Student: How does an antibody grip a site where greasy helical side chains sit beside a loop with exposed backbone, an amide and a carboxylate? That is the problem posed by this chitinase from a flowering plant (Mesangiospermae).

The target sequence: MTVQPPKPSSHAVITGQWEPSTTDRAAGRVPGFGVITNIVNGGIECGHGHDNCVADRIGFYKRYCNIFGIGYGGNLDCYKQSPFA

The starting antibody Fv: VH: QVQLQESGPGLVKPSETLSLTCAVSGYSISSGIFWGWIRQPPGKGLEWIGSIFLSIPPDYNPSLKSRVTISVDTSKNQFSLKLSSVTAADTAVYYCAGRSLFIAGIHNWGQGTLVTVSS VL: QSVLTQPPSVSAAPGQKVTISCSGSSSNIGFGYVSWYQQLPGTAPKLLIYDNNKRSSGIPDRFSGSKSGTSATLGITGLQTGDEADYYCGTIDDSLGDVFGGGTKLEIK

Predicted complex (target, then binder):
């Protein structure tokens, strides 16, 4: 069994409280909306380059941010992130 | 400048529901802020109760989750706390607080309001 | 008691330096960014340090933070009588949510 860093909650990421481990950073898992996608469905959607479902999630996220007048932040996709699980 | 002000009864009887409101001024409650509640029993440390962001379900301290409800009233620019079935252990200063999206640390704090649970 | 362990008190003379420790575990300090709060007597807490070592707006550079492994440290140099307060560390725990240290009372003598 391969030991992996713990998968953060979406809350810990979106509040900015999660600090990625060295293993997470090497895997491309950095704070931002992209790693939230990885938490939710990374095994299917992340780590294989452009993915239409990832792009759709980013589109929804941007619409909500625009409605509420908030910035998107960086690191929006998980195209080059290794999946958590 | 964002300002937060707690309001509600200072005395609550055991087994009843503690109910507080936080009025937000200088900023829209619909903006990108996680709104939350933290309490501090007299002479003791800080305890996070929970937080809420827009229409996303609230996140609660697991030790309180069964008794706590946090909600937002956008028309009044307020958010609230309800803590059911209170005991003397719930006596504390209650702070409302704000945290920005993707920025760690609790940047905005209310002045705090003491709630005493007593017969 | 508190998930994060801090010394109950520290003391030093004006102009000197202190450090305040905060000990946790891989599920909290080893997992999330550490913040530090100052609570002056009779007031709400105020954010001093976030993201382990970044000063909040308006906080002078004599306040500093650092993190190593599962421990964090607040450093205060050039101590002034107005620094007399309670200091709390805080972080996110991967299962408990936000957790705080028990607080450290700084006395200036």
């Amino acid at each position: 069994m391969t030991v992996q860093p713990p998968k953060p909650s979406s809350h810990a990421v979106i509040t900015g409280q999660w600090e990625p481990s060295t293993t997470d950073r090497a895997a491309g898992r950095v704070p931002g909306f992209g790693v939230i996608t990885n938490i939710v469905n990374g095994g299917i959607e992340c780590g294989h380059g452009h993915d239409n479902c990832v792009a759709d999630r980013i589109g929804f996220y941007k619409r909500y941010c625009n409605i509420f007048g908030i910035g998107y932040g960086g690191n929006l996709d998980c195209y080059k992130q290794s999946p958590f699980a | 400048q964002v300002q937060l002000q707690e309001s509600g009864p200072g005395l609550v009887k055991p087994s009843e529901t503690l109910s507080l409101t936080c009025a937000v001024s200088g900023y829209s409650i619909s903006s990108g802020i996680f709104w939350g509640w933290i309490r501090q029993p007299p002479g003791k440390g800080l305890e996070w109760i929970g937080s809420i962001f827009l229409s996303i379900p609230p996140d609660y301290n697991p030790s309180l989750k069964s008794r706590v409800t946090i909600s937002v009233d956008t028309s009044k620019n307020q958010f609230s706390l309800k803590l059911s079935s209170v005991t003397a252990a719930d006596t504390a200063v209650y702070y409302c607080a704000g945290r920005s999206l993707f920025i760690a640390g609790i940047h905005n704090w209310g002045q705090g309001t003491l709630v005493t649970v007593s017969s | 008691q508190s998930v994060l362990t801090q010394p109950p008190s520290v003391s030093a003379a004006p102009g000197q330096k202190v450090t305040i420790s905060c000990s946790g575990s891989s599920s909290n300090i080893g997992f999330g960014y550490v913040s530090w709060y100052q609570q002056l007597p009779g007031t709400a807490p105020k954010l001093l340090i976030y993201d382990n070592n970044k000063r909040s707006s308006g906080i002078p550079d004599r306040f500093s933070g650092s993190k190593s492994g599962t421990s964090a440290t607040l450093g205060i140099t050039g101590l002034q009588t107005g620094d007399e307060a309670d200091y709390y560390c805080g972080t996110i725990d991967d299962s408990l949510g936000d957790v705080f240290g028990g607080g450290t009372k700084l006395e200036i003598k």

Tutor: It has to cover the nonpolar surface while finding partners for the polar groups it buries. All structures and binding effects here are computed estimates, with no experiment behind them. Numbering runs sequentially along each chain, and binder residues are marked VH or VL. Each mutant is compared with the template, the best design so far.

Student: What does VL Y33→F + VL I92→D do?

Tutor: Predicted binding is much weaker. In the template, VL Y33 makes a backbone-to-backbone hydrogen bond with target Q17, lies against target W18 and E19, and hydrogen-bonds to target R25. VL I92 rests on target A12 and Q17. The mutant has no reliable pose, so its contacts are unknown. Losing the hydroxyl or putting a charge in a packed position could each be costly.

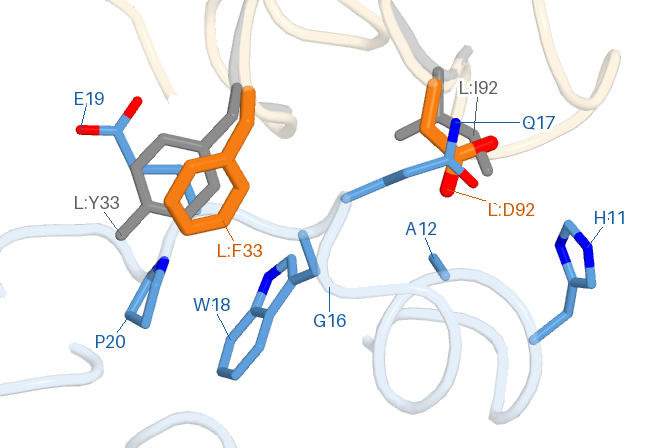
VL Y33→F + VL I92→D overlaid on the template's pose near target A12, Q17, W18 and E19, with old side chains gray, new ones orange and target residues blue. In every panel, a dashed line is a polar contact in that particular model; the discussion ignores those that don't recur across predictions.

Student: And VL G32→S + VL N52→E?

Tutor: This mutant is expected to be a much weaker binder. VL G32 grazes target Q17, W18 and E19, while VL N52 hydrogen-bonds to target E19. The new complex is too uncertain to read. Glutamate might repel target E19, and serine might crowd the loop, but the pair doesn't separate those effects.

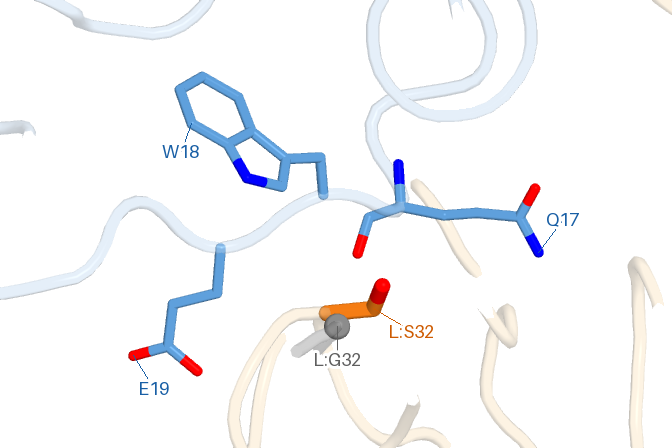
VL G32→S overlaid on the template's pose beside target Q17, W18 and E19.

Student: What about VL Y33→I alone?

Tutor: It is predicted to bind far more weakly, and here one edit is responsible. No dependable pose emerges, but a short, branched isoleucine probably cannot reproduce the tyrosine's broad contact with target W18 and E19. Its side chain also offers no hydrogen bond to target R25.

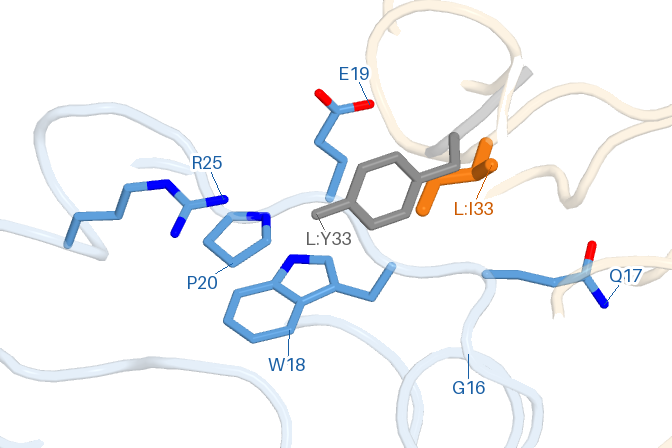
VL Y33→I with target Q17, W18, E19 and R25.

Student: How does VH F53→V + VH L54→Q fare?

Tutor: It is expected to be a weaker binder, so the starting design remains the template. VH F53 brushes target I70, and VH L54 leans on target F68. The mutant's placement is uncertain. Shrinking one side chain and making the other polar plausibly leaves this greasy patch less well covered.

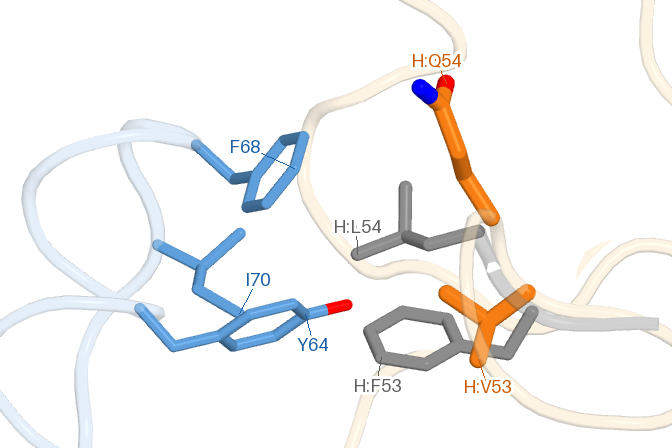
VH F53→V + VH L54→Q near target Y64, F68 and I70.

Student: What happens with VH F34→I?

Tutor: Predicted binding is stronger, and this mutant becomes the template. The phenylalanine contacts target H11, I14 and T15, whereas isoleucine keeps only I14 and T15. Target H11 gains packing from VH W48 and a hydrogen bond from VL D98, and VL Y33 settles against target Q17. In exchange, VH R99 loses its packing on target Q17, as does VL F31 on target A12. The smaller hydrophobic side chain may let its neighbors fit better around the helix.

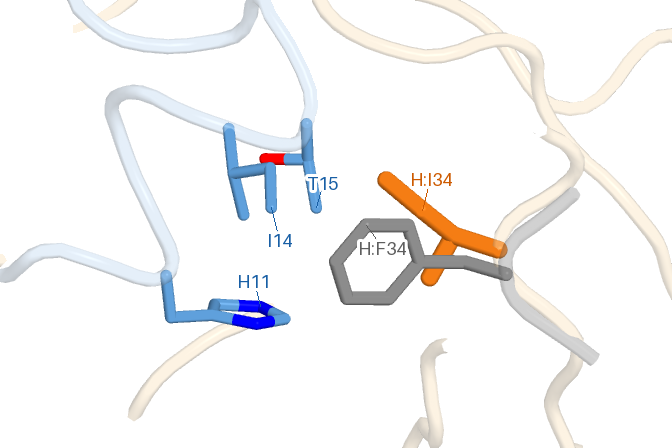
VH F34→I with target H11, I14 and T15.

Student: From there, what of VH I34→L + VH F102→Q?

Tutor: The pair is expected to hurt badly. VH I34 sits on target I14 and T15. VH F102 covers target V13, I14 and G32, and its backbone hydrogen-bonds to that of target I14. The mutant cannot be placed with confidence. Trading that ring for a polar amide is a likely cost, though leucine's different branching could matter too.

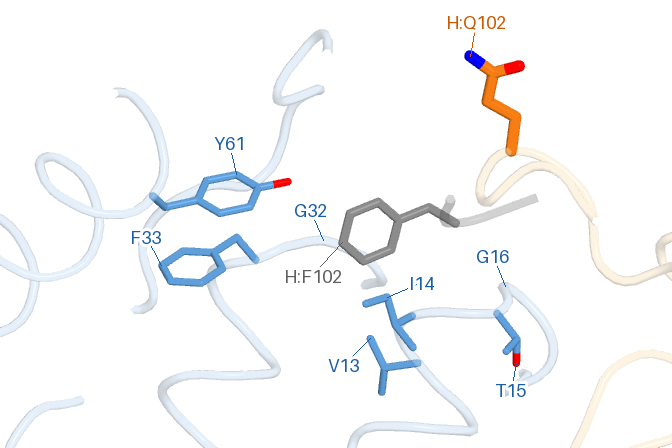
VH F102→Q overlaid on the template's pose near target V13, I14, G32 and F33.

Student: And VL D98→V?

Tutor: Predicted binding is far weaker. The aspartate hydrogen-bonds to target H11 and Q17, which a valine side chain cannot do. There is no trustworthy new pose, but the reasonable inference is that these polar target residues need a polar partner.

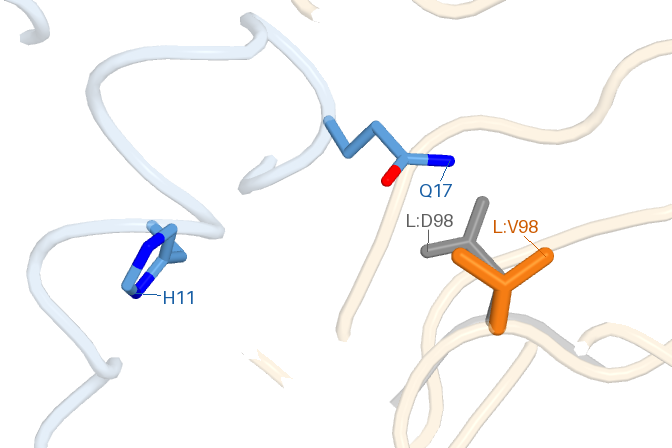
VL D98→V with target H11 and Q17.

Student: What does VH S30→L + VH S100→Q give?

Tutor: It is predicted to bind more tightly, and both edits join the template. VH position 30 contacts target F68 before and after, while VH position 100 only skims target I14 in either form. Leucine offers the aromatic ring more nonpolar surface than serine does, which could explain the gain, but neither edit is tested alone.

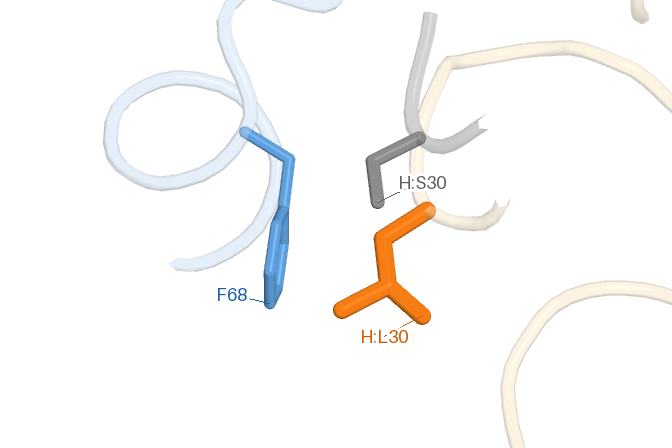
VH S30→L beside target F68.

Student: How about VH A104→N?

Tutor: That is expected to be a much weaker binder. In the current template, the alanine just reaches target T15 and G16. The mutant's pose is unresolved, but a larger, polar side chain may not fit so near the target backbone. A light contact need not mean spare room.

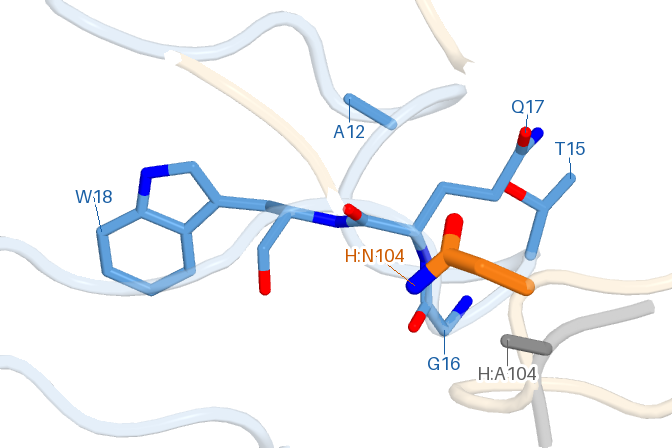
VH A104→N overlaid on the template's pose near target T15, G16 and Q17.

Student: What is the effect of VL T91→S?

Tutor: It is predicted to bind much more weakly. The threonine has only a glancing contact with target Q17, and the serine mutant has no convincing pose, so the contacts don't explain a loss this large. The missing methyl group might help support the binder's own loop.

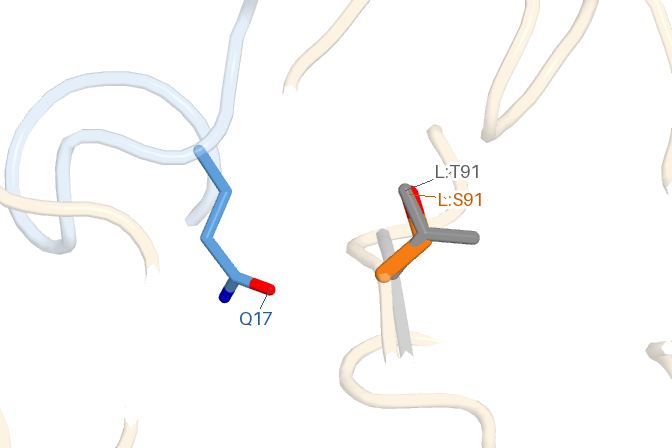
VL T91→S overlaid on the template's pose beside target Q17.

Student: And VH S31→G + VH S51→T?

Tutor: Together they are expected to help, and both are carried forward. VH S31 grazes target I70, and the glycine grazes both target F68 and I70. VH S51 hardly reaches target H11, whereas threonine packs against it. The added methyl may fill a gap, and glycine may let its loop adjust, but the credit belongs to the pair.

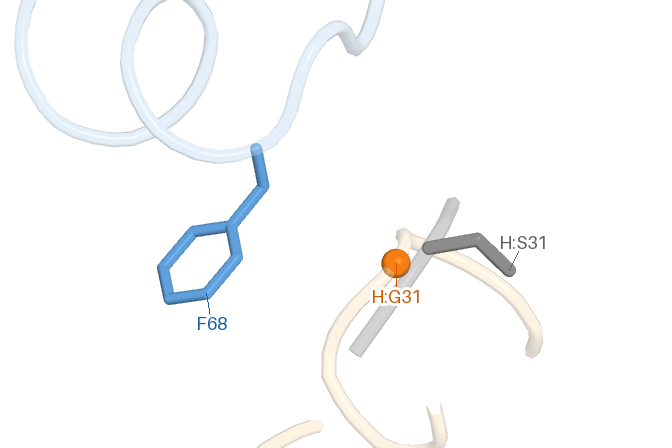
VH S31→G near target F68.

Student: What comes of VL F31→P + VL G32→R?

Tutor: Predicted binding is much weaker. VL F31 lies against target P6, P8 and W18 and shares a backbone hydrogen bond with target E19, while VL G32 skirts target Q17 through E19. The mutant's contacts cannot be assigned reliably. Proline removes the aromatic ring and the backbone NH, and arginine adds considerable bulk, so either could disturb the pairing of these loops.

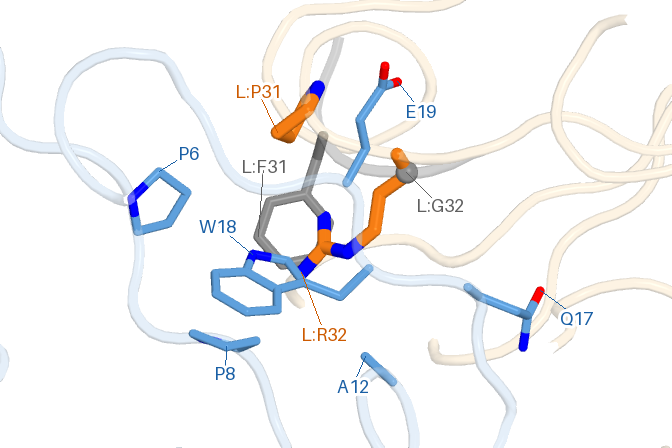
VL F31→P + VL G32→R overlaid on the template's pose near target P6, P8, W18 and E19.

Student: How does VH Q100→E + VH L101→P compare?

Tutor: It is predicted to bind more weakly. VH position 100 still skims target I14, and proline rests on that residue as VH L101 does, so the contacts leave the loss unexplained. A new charge near a hydrophobic residue or a more constrained loop might contribute.

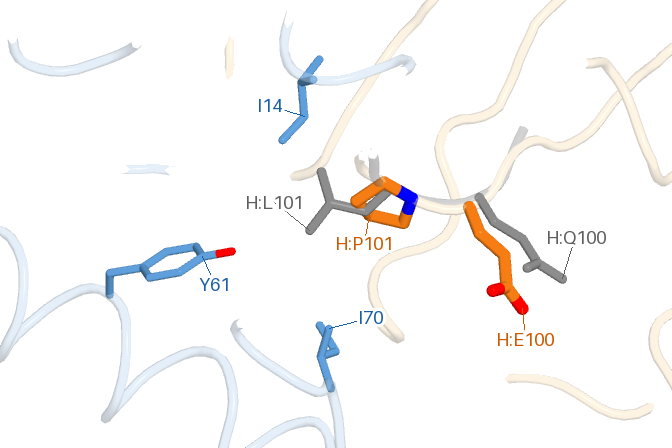
VH Q100→E + VH L101→P with target I14, Y61 and I70.

Student: What about VH G32→S + VL F31→Y?

Tutor: This is expected to be a far weaker binder. VH G32 hardly meets target I70, while serine packs against it. At VL position 31, tyrosine keeps target P8, W18 and the backbone bond to E19. It loses target P6 but adds target A12 and a hydrogen bond to the backbone of target S9. Elsewhere, target H11 gains a hydrogen bond from VH D59 and loses its packing with VH W48. These exchanges don't clearly account for the drop, although burying new hydroxyls can cost more than their contacts repay.

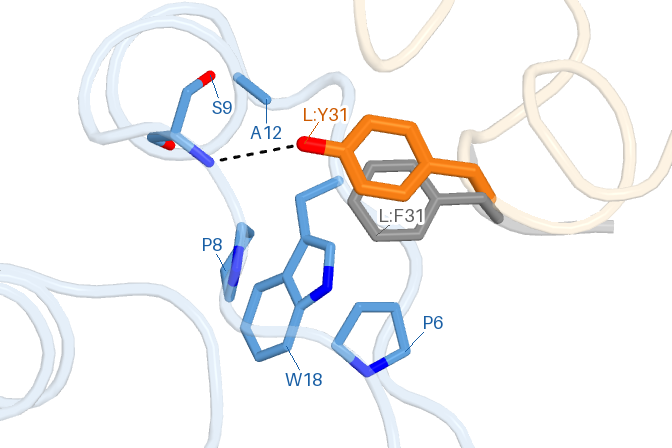
VL F31→Y with target P6, P8, S9, A12 and W18.

Student: And VL G32→L + VL Y33→F?

Tutor: The combination is expected to hurt greatly, so the template stands. VL G32 lightly touches target Q17, W18 and E19, and VL Y33 lies along the same residues, with a backbone bond to target Q17. The mutant yields no credible pose. Phenylalanine keeps the ring, which makes crowding by leucine a tempting explanation, but the lost hydroxyl cannot be excluded.

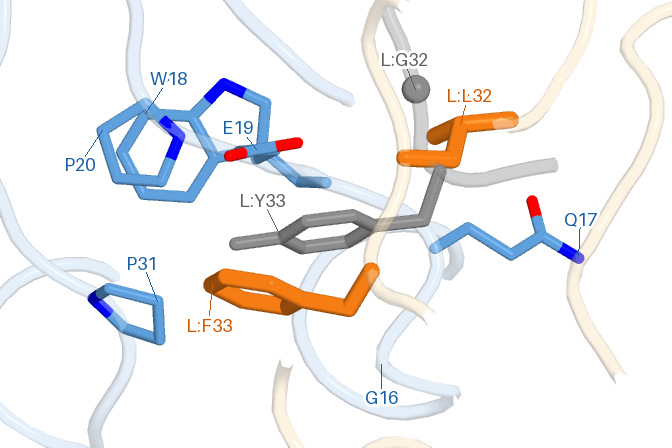
VL G32→L + VL Y33→F near target Q17, W18, E19 and P20.

Student: Which design comes out best overall?

Tutor: The one carrying VH S30→L + VH S31→G + VH F34→I + VH S51→T + VH S100→Q, with VL unchanged. It is predicted to bind far more tightly than the start, and its interface is modeled with confidence.

Its sequence: VH: QVQLQESGPGLVKPSETLSLTCAVSGYSILGGIIWGWIRQPPGKGLEWIGTIFLSIPPDYNPSLKSRVTISVDTSKNQFSLKLSSVTAADTAVYYCAGRQLFIAGIHNWGQGTLVTVSS VL: QSVLTQPPSVSAAPGQKVTISCSGSSSNIGFGYVSWYQQLPGTAPKLLIYDNNKRSSGIPDRFSGSKSGTSATLGITGLQTGDEADYYCGTIDDSLGDVFGGGTKLEIK

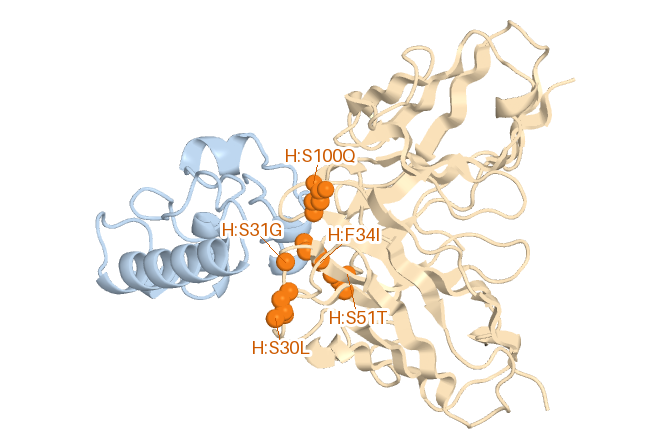
The whole final complex, with the target pale blue, the binder pale orange and side chains that differ from the start as orange spheres.

Student: So what does this target want from a binder?

Tutor: The predictions favor well-fitted hydrophobic side chains on the helices. VH I34, F53, L101 and F102 surround target I14, with isoleucine preferred to phenylalanine at VH position 34. VH L30 and L54 cover target F68 and Y64, respectively. Target H11 takes packing from VH W48, T51 and D59, and it shares a polar partner, VL D98, with target Q17.

Along the target loop, they favor aromatic VL F31 and Y33, whose backbones pair with target E19 and Q17. Nonpolar VL I92 rests on target A12 and Q17, and positive VL K67 forms a salt bridge with target E19.

The single edits argue against an aliphatic replacement for VL Y33 or D98, enlarging VH A104 and trimming VL T91. Less directly, the paired edits argue against replacing VL G32, putting proline into the contact loops, adding polar groups at the hydrophobic contacts and placing a negative charge beside target E19.